# Fitting a nanobody to a Pseudomonas immunity protein

How do you grip a surface where greasy side chains lie among exposed backbone groups and charges? Covering hydrocarbon pays, but burying a polar group without a partner costs, and one side chain can easily do both. That was the problem posed by this site on a Pseudomonas immunity protein, of which our sequence may be a single domain.

The target: MEAFECVSRSKSSTAKLEQAVRQENLRDLLSVLAIGLAFPSIDTLFGRYRFEVIARGELWRTYEELFREGVLAEGNAAVAIPGPNWEIPEFMIDKRYEE

The starting nanobody: QVQLQESGGGLVQPGGSLRLSCAASGSISSNNVRGWYRQAPGKQREPVAISWDDGSSGYAEPVKGRFTISRDNAQNKVYLQMNSLKPEDTAVYYCWLLDYDLMYYSWGQGTQVTVSS

Co-folded model of the target and the binder:
């Protein structure tokens, strides 16, 4: 039993991350978040700030599509690494969250 | 904003070793991913190694067992130790940063690694 080891690395969101979850293209955002966060953490962020994509089944479906399309590849410890088809998403090329 | 600068590239014989370093200037949130990509002439950029903020690492299959990524968070540096180098490792190596608290992505200008007799 791992009563005290259940995700002690829960990370608080920032205003920029919250804004991105609320507004960015789902595929683009997932291709970035999945490299840094395991899916349960991603699911929590979307449950908090953009629940409709979970309610429609879009979050998990999109996540699976990114692996199938080679945008993401399996990494260690349930986080992804960029796959051979990974590209910097437009909101980062545009530096949308740089002040 | 974070600027990244690679160093440590060069010419080495097959079987040799190099250690790449990536210095970051600026503030990085604790929620970040650091890594290395490479691009050989006429080929697509490909991932090499990833270091997650929890201390875990991931590697592309061609370099597993030969390359090791490590961090020095106090100095804002990431390293790539490359052992048993092969001619097919010849590429420009770029270090890479994702700060997912600030939704910020950066990469460096690259350092050339050439493995040749």
């Amino acid at each position: 039993m791992e009563a005290f080891e259940c995700v002690s690395r829960s990370k608080s969101s920032t205003a920029k991350l919250e804004q991105a979850v609320r507004q960015e293209n789902l595929r683009d955002l997932l291709s970035v978040l999945a490299i840094g966060l395991a899916f349960p953490s991603i699911d929590t962020l979307f449950g908090r700030y953009r629940f409709e994509v979970i309610a429609r089944g879009e979050l998990w479906r999109t996540y699976e599509e990114l692996f199938r399309e080679g945008v993401l590849a399996e990494g260690n410890a349930a986080v992804a690494i960029p796959g051979p088809n990974w590209e910097i998403p437009e909101f980062m090329i545009d530096k949308r969250y740089e002040e | 904003q974070v600027q990244l600068q690679e160093s440590g590239g060069g010419l080495v014989q097959p079987g040799g070793s190099l250690r790449l370093s990536c210095a970051a200037s600026g503030s990085i949130s604790s929620n970040n991913v650091r890594g290395w990509y490479r691009q050989a002439p006429g080929k697509q950029r490909e991932p090499v190694a990833i270091s997650w903020d929890d201390g875990s690492s991931g590697y592309a299959e061609p370099v597993k067992g030969r390359f090791t990524i490590s961090r020095d968070n106090a100095q804002n540096k990431v390293y790539l130790q490359m052992n048993s180098l092969k001619p097919e490792d010849t590429a420009v190596y770029y270090c890479w940063l994702l700060d997912y608290d600030l939704m910020y992505y950066s990469w460096g200008q690259g350092t050339q690694v050439t493995v040749s007799s």

All structures here were predicted, and the binding outcomes were computed from their interfaces rather than measured. Numbering runs sequentially along each chain and follows no antibody scheme. Each mutant was compared with the template, meaning the best design up to that point.

## 1. L98→Q

Let's begin in the binder's CDR3, where L98 lay against the target's V32 and M92. With glutamine there, the mutant ranked worse and was set aside. It could not be placed reliably on the target, so we had no new contacts to read. An amide probably gained too little from these nonpolar neighbours to make up for leaving water.

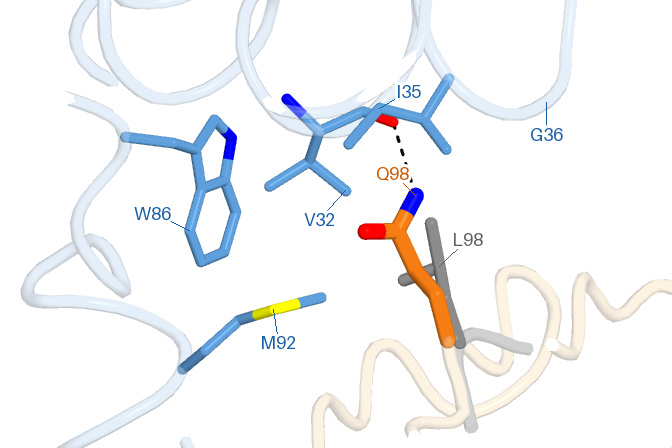
L98→Q near target V32, I35, G36, W86 and M92, with the old side chain gray, the new one orange and target residues blue. In every panel, a dashed line is a polar contact in that particular model; the text follows the consensus of the predictions, so the two can differ.

## 2. L98→D

The same leucine, still touching target V32 and M92, next became aspartate. Predicted affinity was lower, and the leucine stayed. Again the binding geometry was uncertain. Aspartate branches much as leucine does, but its charge would be costly to bury against hydrocarbon.

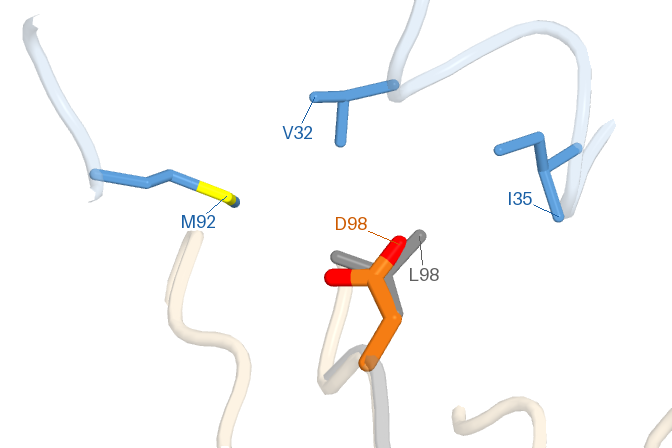
L98→D near target V32, I35 and M92, with the mutant laid onto the earlier design's pose.

## 3. D101→K

This mutation reversed the charge of CDR3's D101, which only grazed the target's K16. The predicted effect was neutral, leaving the template as it was. Lysine brushed target S13, K16 and L17, while small gains and losses appeared elsewhere. The position seemed too peripheral in this template for the sign of its charge to matter much.

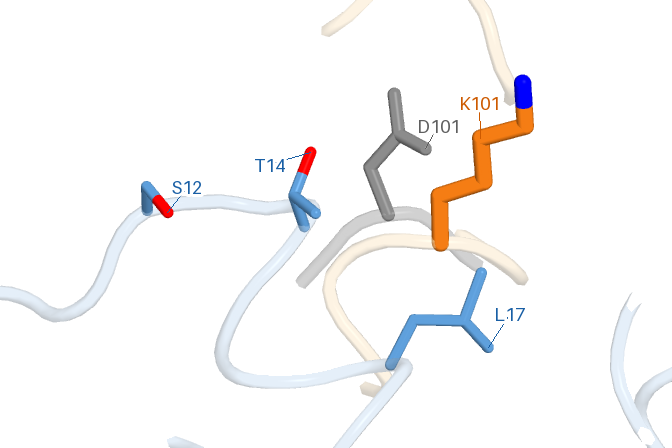
D101→K with target S12, T14 and L17.

## 4. L98→I

Here L98, the binder's contact with target V32 and M92, was exchanged for its isomer. The mutant ranked far better and became the template.

Isoleucine kept target V32 and reached I35 and W86. The target's M92 now met binder M103 and formed a backbone-to-backbone hydrogen bond with binder Y105, although a few other contacts were lost. Moving the branch closer to the backbone probably improved the fit and let the loop settle differently. Together with the two polar replacements, this suggested a spot that wanted hydrocarbon of a particular shape.

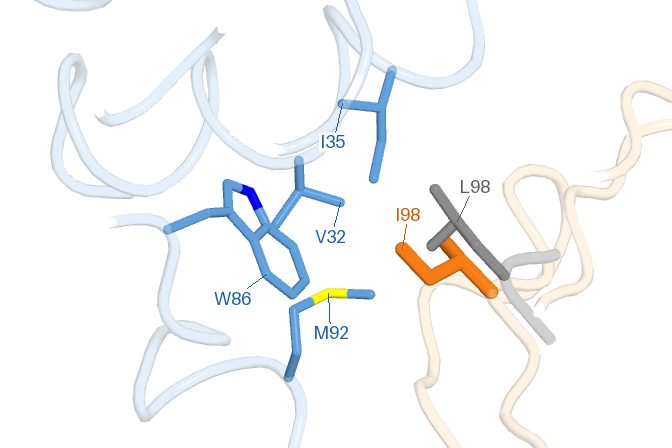
L98→I with target V32, I35, W86 and M92.

## 5. D101→N

In the new template, binder D101 rested against the target's S13. Replacing it with asparagine was expected to reduce affinity, so aspartate remained. Asparagine still touched S13, and the binder even added contacts with target G83 and F91. The contacts did not explain the decline, and lysine's earlier neutrality, albeit on another template, argued against a simple need for negative charge.

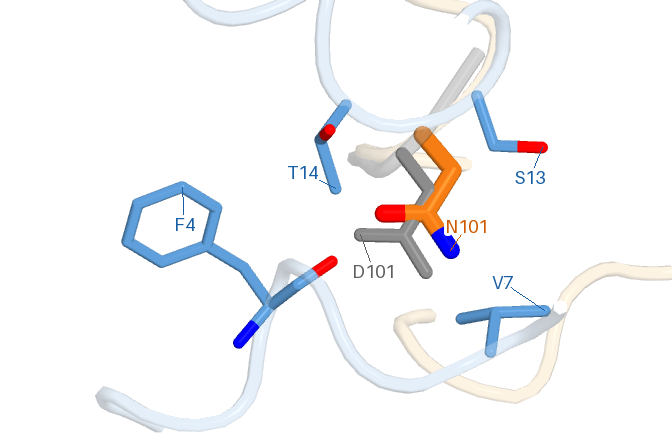
D101→N with target F4, V7, S13 and T14.

## 6. N31→E

Over in CDR1, N31 had no consistent contact with the target. Glutamate in its place gave a far lower predicted affinity and was discarded. It barely reached target R9, while in CDR3, M103 lost its contact with target M92 and Y105 lost its backbone bond to that residue. The harm may therefore have been indirect, though how it spread was unclear.

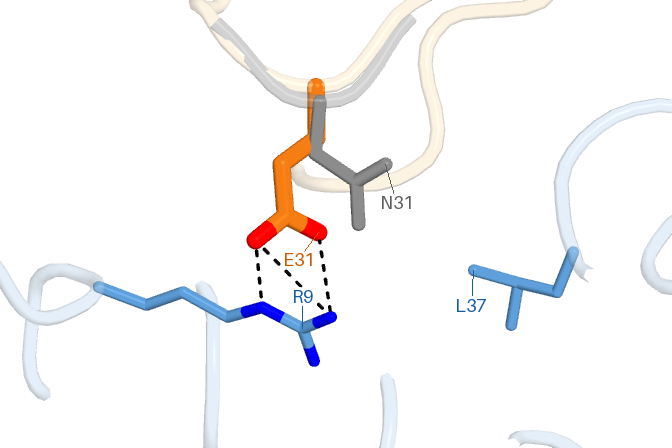
N31→E with target R9 and L37.

## 7. W52→Y + D54→Y

Now for two mutations in CDR2. Binder W52 lay on target V79 and I81 and hydrogen-bonded to the backbone of I35, while D54 had no regular partner. Together they had a positive predicted effect, and both were carried forward.

Y52 kept target V79 and bonded to the backbone of A80 instead. Y54 skimmed target A77 and V79, and binder I50 gained a contact with I35. Tyrosine offers a ring and a hydroxyl, which plausibly suited a strand presenting both hydrocarbon and backbone, but neither mutation could be credited alone.

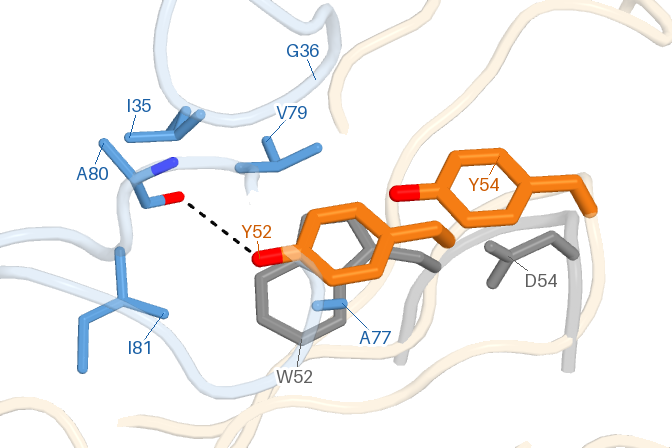
W52→Y + D54→Y with target I35, G36, A77, V79, A80 and I81.

## 8. Y100→M + Y104→F

Back in CDR3, Y100 covered target V32, L33 and G36 and hydrogen-bonded to the backbones of V32 and G36. Y104 just grazed target M92. The double mutant ranked far worse, and both tyrosines stayed.

M100 covered the same residues without the hydrogen bonds, and F104 leaned on target E98. Binder Y105's backbone bond to M92 also disappeared. Losing Y100's hydroxyl was a plausible cause, but position 104 may have shared the blame.

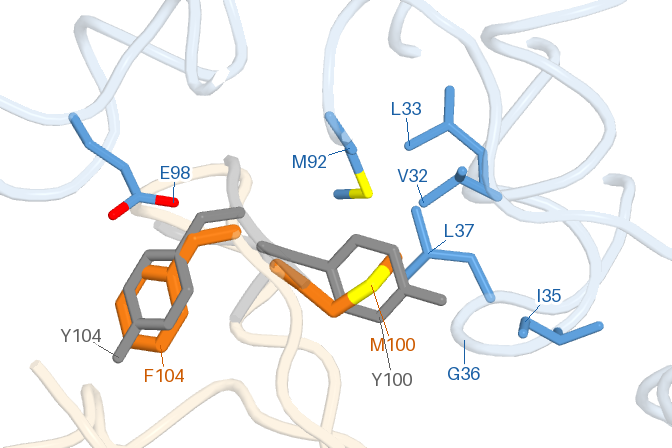
Y100→M + Y104→F with target V32, L33, I35, G36, L37, M92 and E98.

## 9. Y105→F

Binder Y105 sat against target I88, M92 and I93, with its backbone bonded to M92. Removing its hydroxyl left predicted affinity about the same, and the template was unchanged. Phenylalanine preserved all those interactions and touched target W86, which binder I98 let go. The ring and main chain appeared to be doing the work.

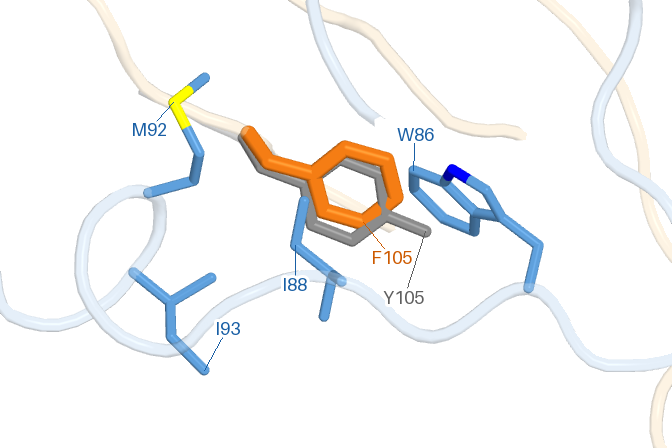
Y105→F with target W86, I88, M92 and I93.

## 10. Y104→H

Next door, Y104, in only glancing contact with target M92, became histidine. The ranking hardly moved, so tyrosine was retained. Histidine made a hydrogen bond to target E98, but an exposed bond like this may simply replace equally good bonds to water.

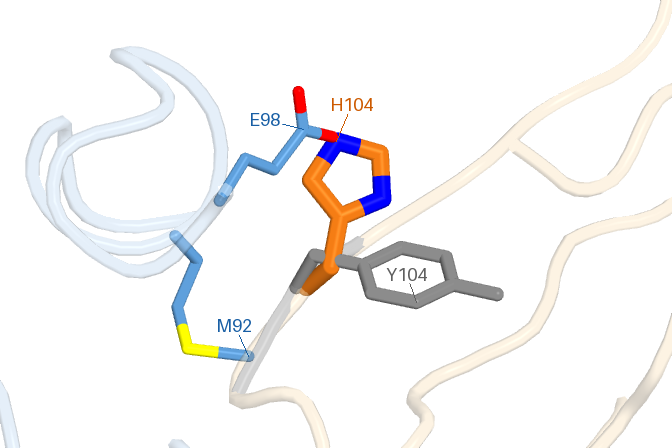
Y104→H with target M92 and E98.

## 11. S57→A + Y100→N

S57 in CDR2 lightly touched target N76, while Y100 in CDR3 made its two hydrogen bonds and covered target V32, L33 and G36. Changing both was expected to reduce affinity sharply, and neither mutation was kept. No dependable binding geometry emerged. Asparagine can donate hydrogen bonds but lacks tyrosine's reach and broad face, which made position 100 the likelier culprit, although S57→A was never tested separately.

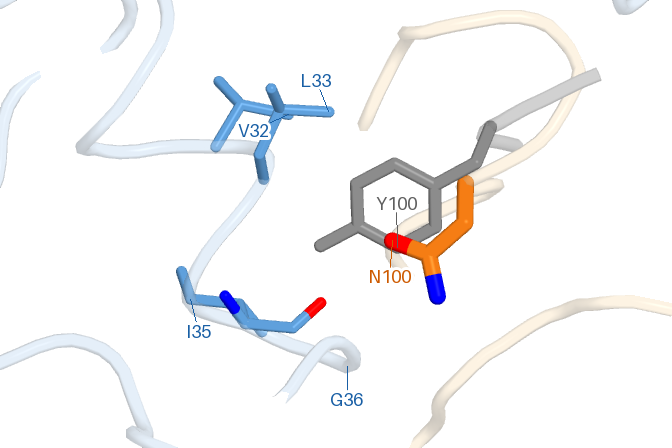
Y100→N with target V32, L33, I35 and G36.

## 12. G58→Y

With no side chain, CDR2's G58 scarcely touched the target's I81. Tyrosine here was expected to enhance affinity, and this mutant took over as the template.

The new ring lay across target G75, N76 and I81. Binder P47 and I50 each gave up a contact, and Y52 lost its hydrogen bond to target A80. Covering strand surface that glycine had left bare apparently outweighed those losses.

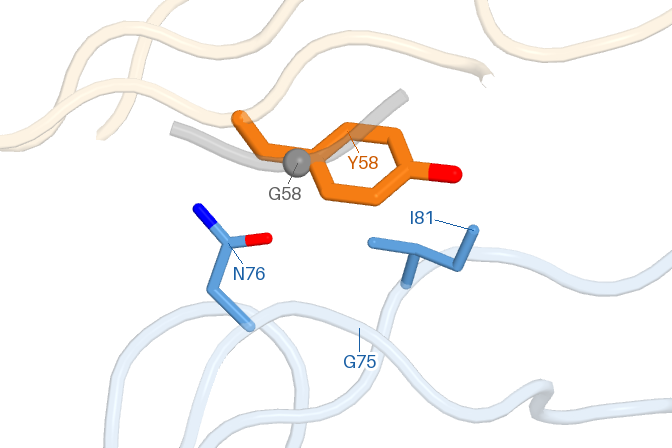
G58→Y with target G75, N76 and I81.

## 13. M103→W

M103 in CDR3 nestled among target K16, L17, A20, M92 and Y97. With tryptophan, the predicted effect was strongly negative, so methionine stayed.

The indole reached target L29, L33 and F91 and hydrogen-bonded to the backbone of K16. However, it left M92, as did binder Y105, backbone bond included, and binder W107 came away from target I93. The rigid ring probably won its own contacts by displacing the rest of the loop.

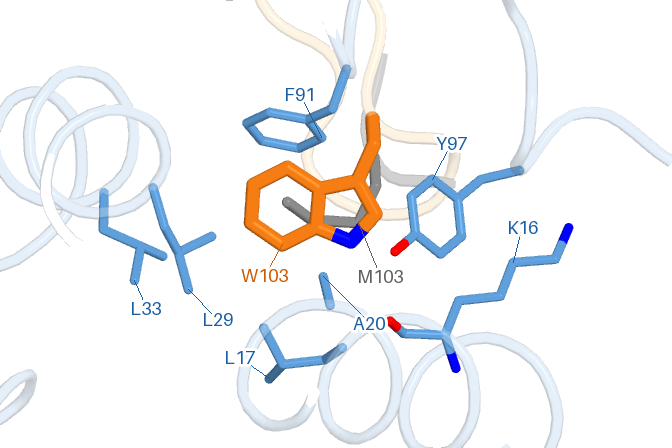
M103→W with target K16, L17, A20, L29, L33, F91 and Y97.

## 14. Y58→Q

Did position 58 need a ring to cover target G75, N76 and I81? The glutamine mutant ranked about level with the template, which kept its tyrosine. Glutamine touched the same residues and added hydrogen bonds to the target backbone at N76 and V79. A long polar side chain could apparently make up in bonding what it lacked in surface.

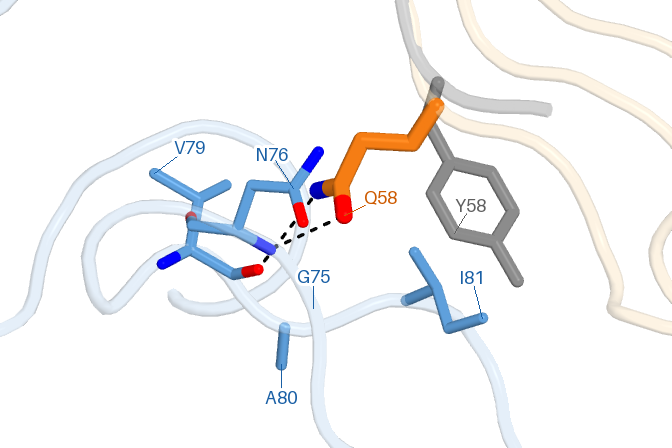
Y58→Q with target G75, N76, V79, A80 and I81.

## 15. Y105→W

By now binder Y105 touched target W86, I88, M92 and I93 and still held its backbone bond to M92. Enlarging it to tryptophan lowered predicted affinity, and the mutation was dropped.

The nanobody adopted a different pose. W105 lay among target A15, K16, L17, A20, F91, M92 and Y97, much of it M103's former territory, and bonded to the backbones of A15 and M92. Since phenylalanine had been tolerated, the original site may have had room for only a single ring.

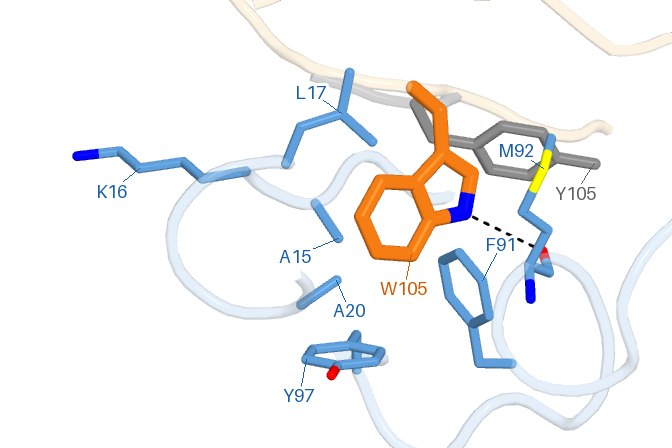
Y105→W with target A15, K16, L17, A20, F91, M92 and Y97, with the old binder laid onto the new pose.

## 16. Y58→V + Y104→I

Here two binder tyrosines became branched aliphatic residues: Y58, lying on target G75, N76 and I81, and Y104, grazing target M92. The mutant ranked far worse and was rejected.

V58 kept target N76 and I81 but lost G75, while I104 rested on target E98. Binder L102 left target K16, W107 left I93, and Y105 lost its backbone bond. Valine may have been too short, or isoleucine may have disturbed CDR3; we could not separate the two.

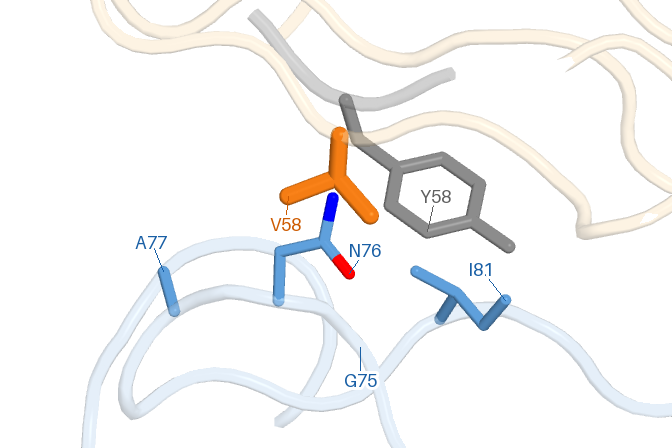
Y58→V with target G75, N76, A77 and I81.

## What this target wants

The best design was mutant 12, carrying W52→Y + D54→Y + G58→Y + L98→I. It ranked far better than the start, with a confidently predicted interface.

Its sequence: QVQLQESGGGLVQPGGSLRLSCAASGSISSNNVRGWYRQAPGKQREPVAISYDYGSSYYAEPVKGRFTISRDNAQNKVYLQMNSLKPEDTAVYYCWLIDYDLMYYSWGQGTQVTVSS

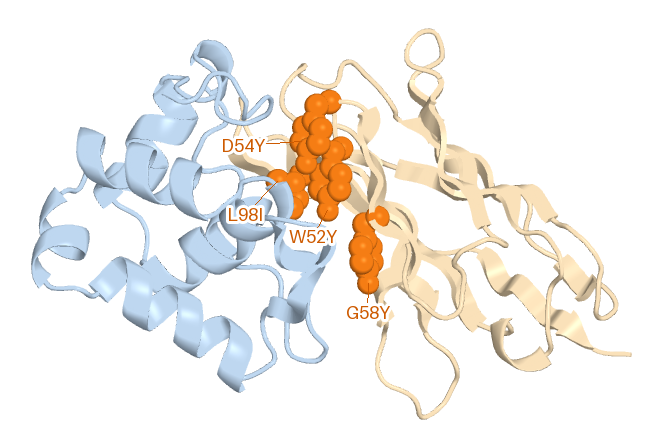
The whole final complex, with the target pale blue, the binder pale orange and the side chains that differ from the start as orange spheres.

So what did the predictions favor? In the binder's CDR3, they favored isoleucine at 98 against target V32 and I35, beside W96. They favored flexible methionine at 103, between the target's K16–A20 stretch and M92, and a single aromatic ring at 105 against target W86, I88, M92 and I93. Tyrosine at 100, bonded to the target backbone at V32 and G36, also looked valuable, though it was only replaced in double mutants.

In CDR2, they favored covering the target's strands from G75 to I81, using the tyrosine pair at 52 and 54 and a long side chain, tyrosine or glutamine, at 58.

They disfavored polar residues at binder position 98, tryptophan at 103 or 105 and, for less clear reasons, glutamate at 31 and asparagine at 101. Above all, they favored preserving the backbone bond between binder residue 105 and target M92. It arrived with the largest predicted gain and was missing from every far worse mutant that had a reliable pose, whatever new contacts that mutant made.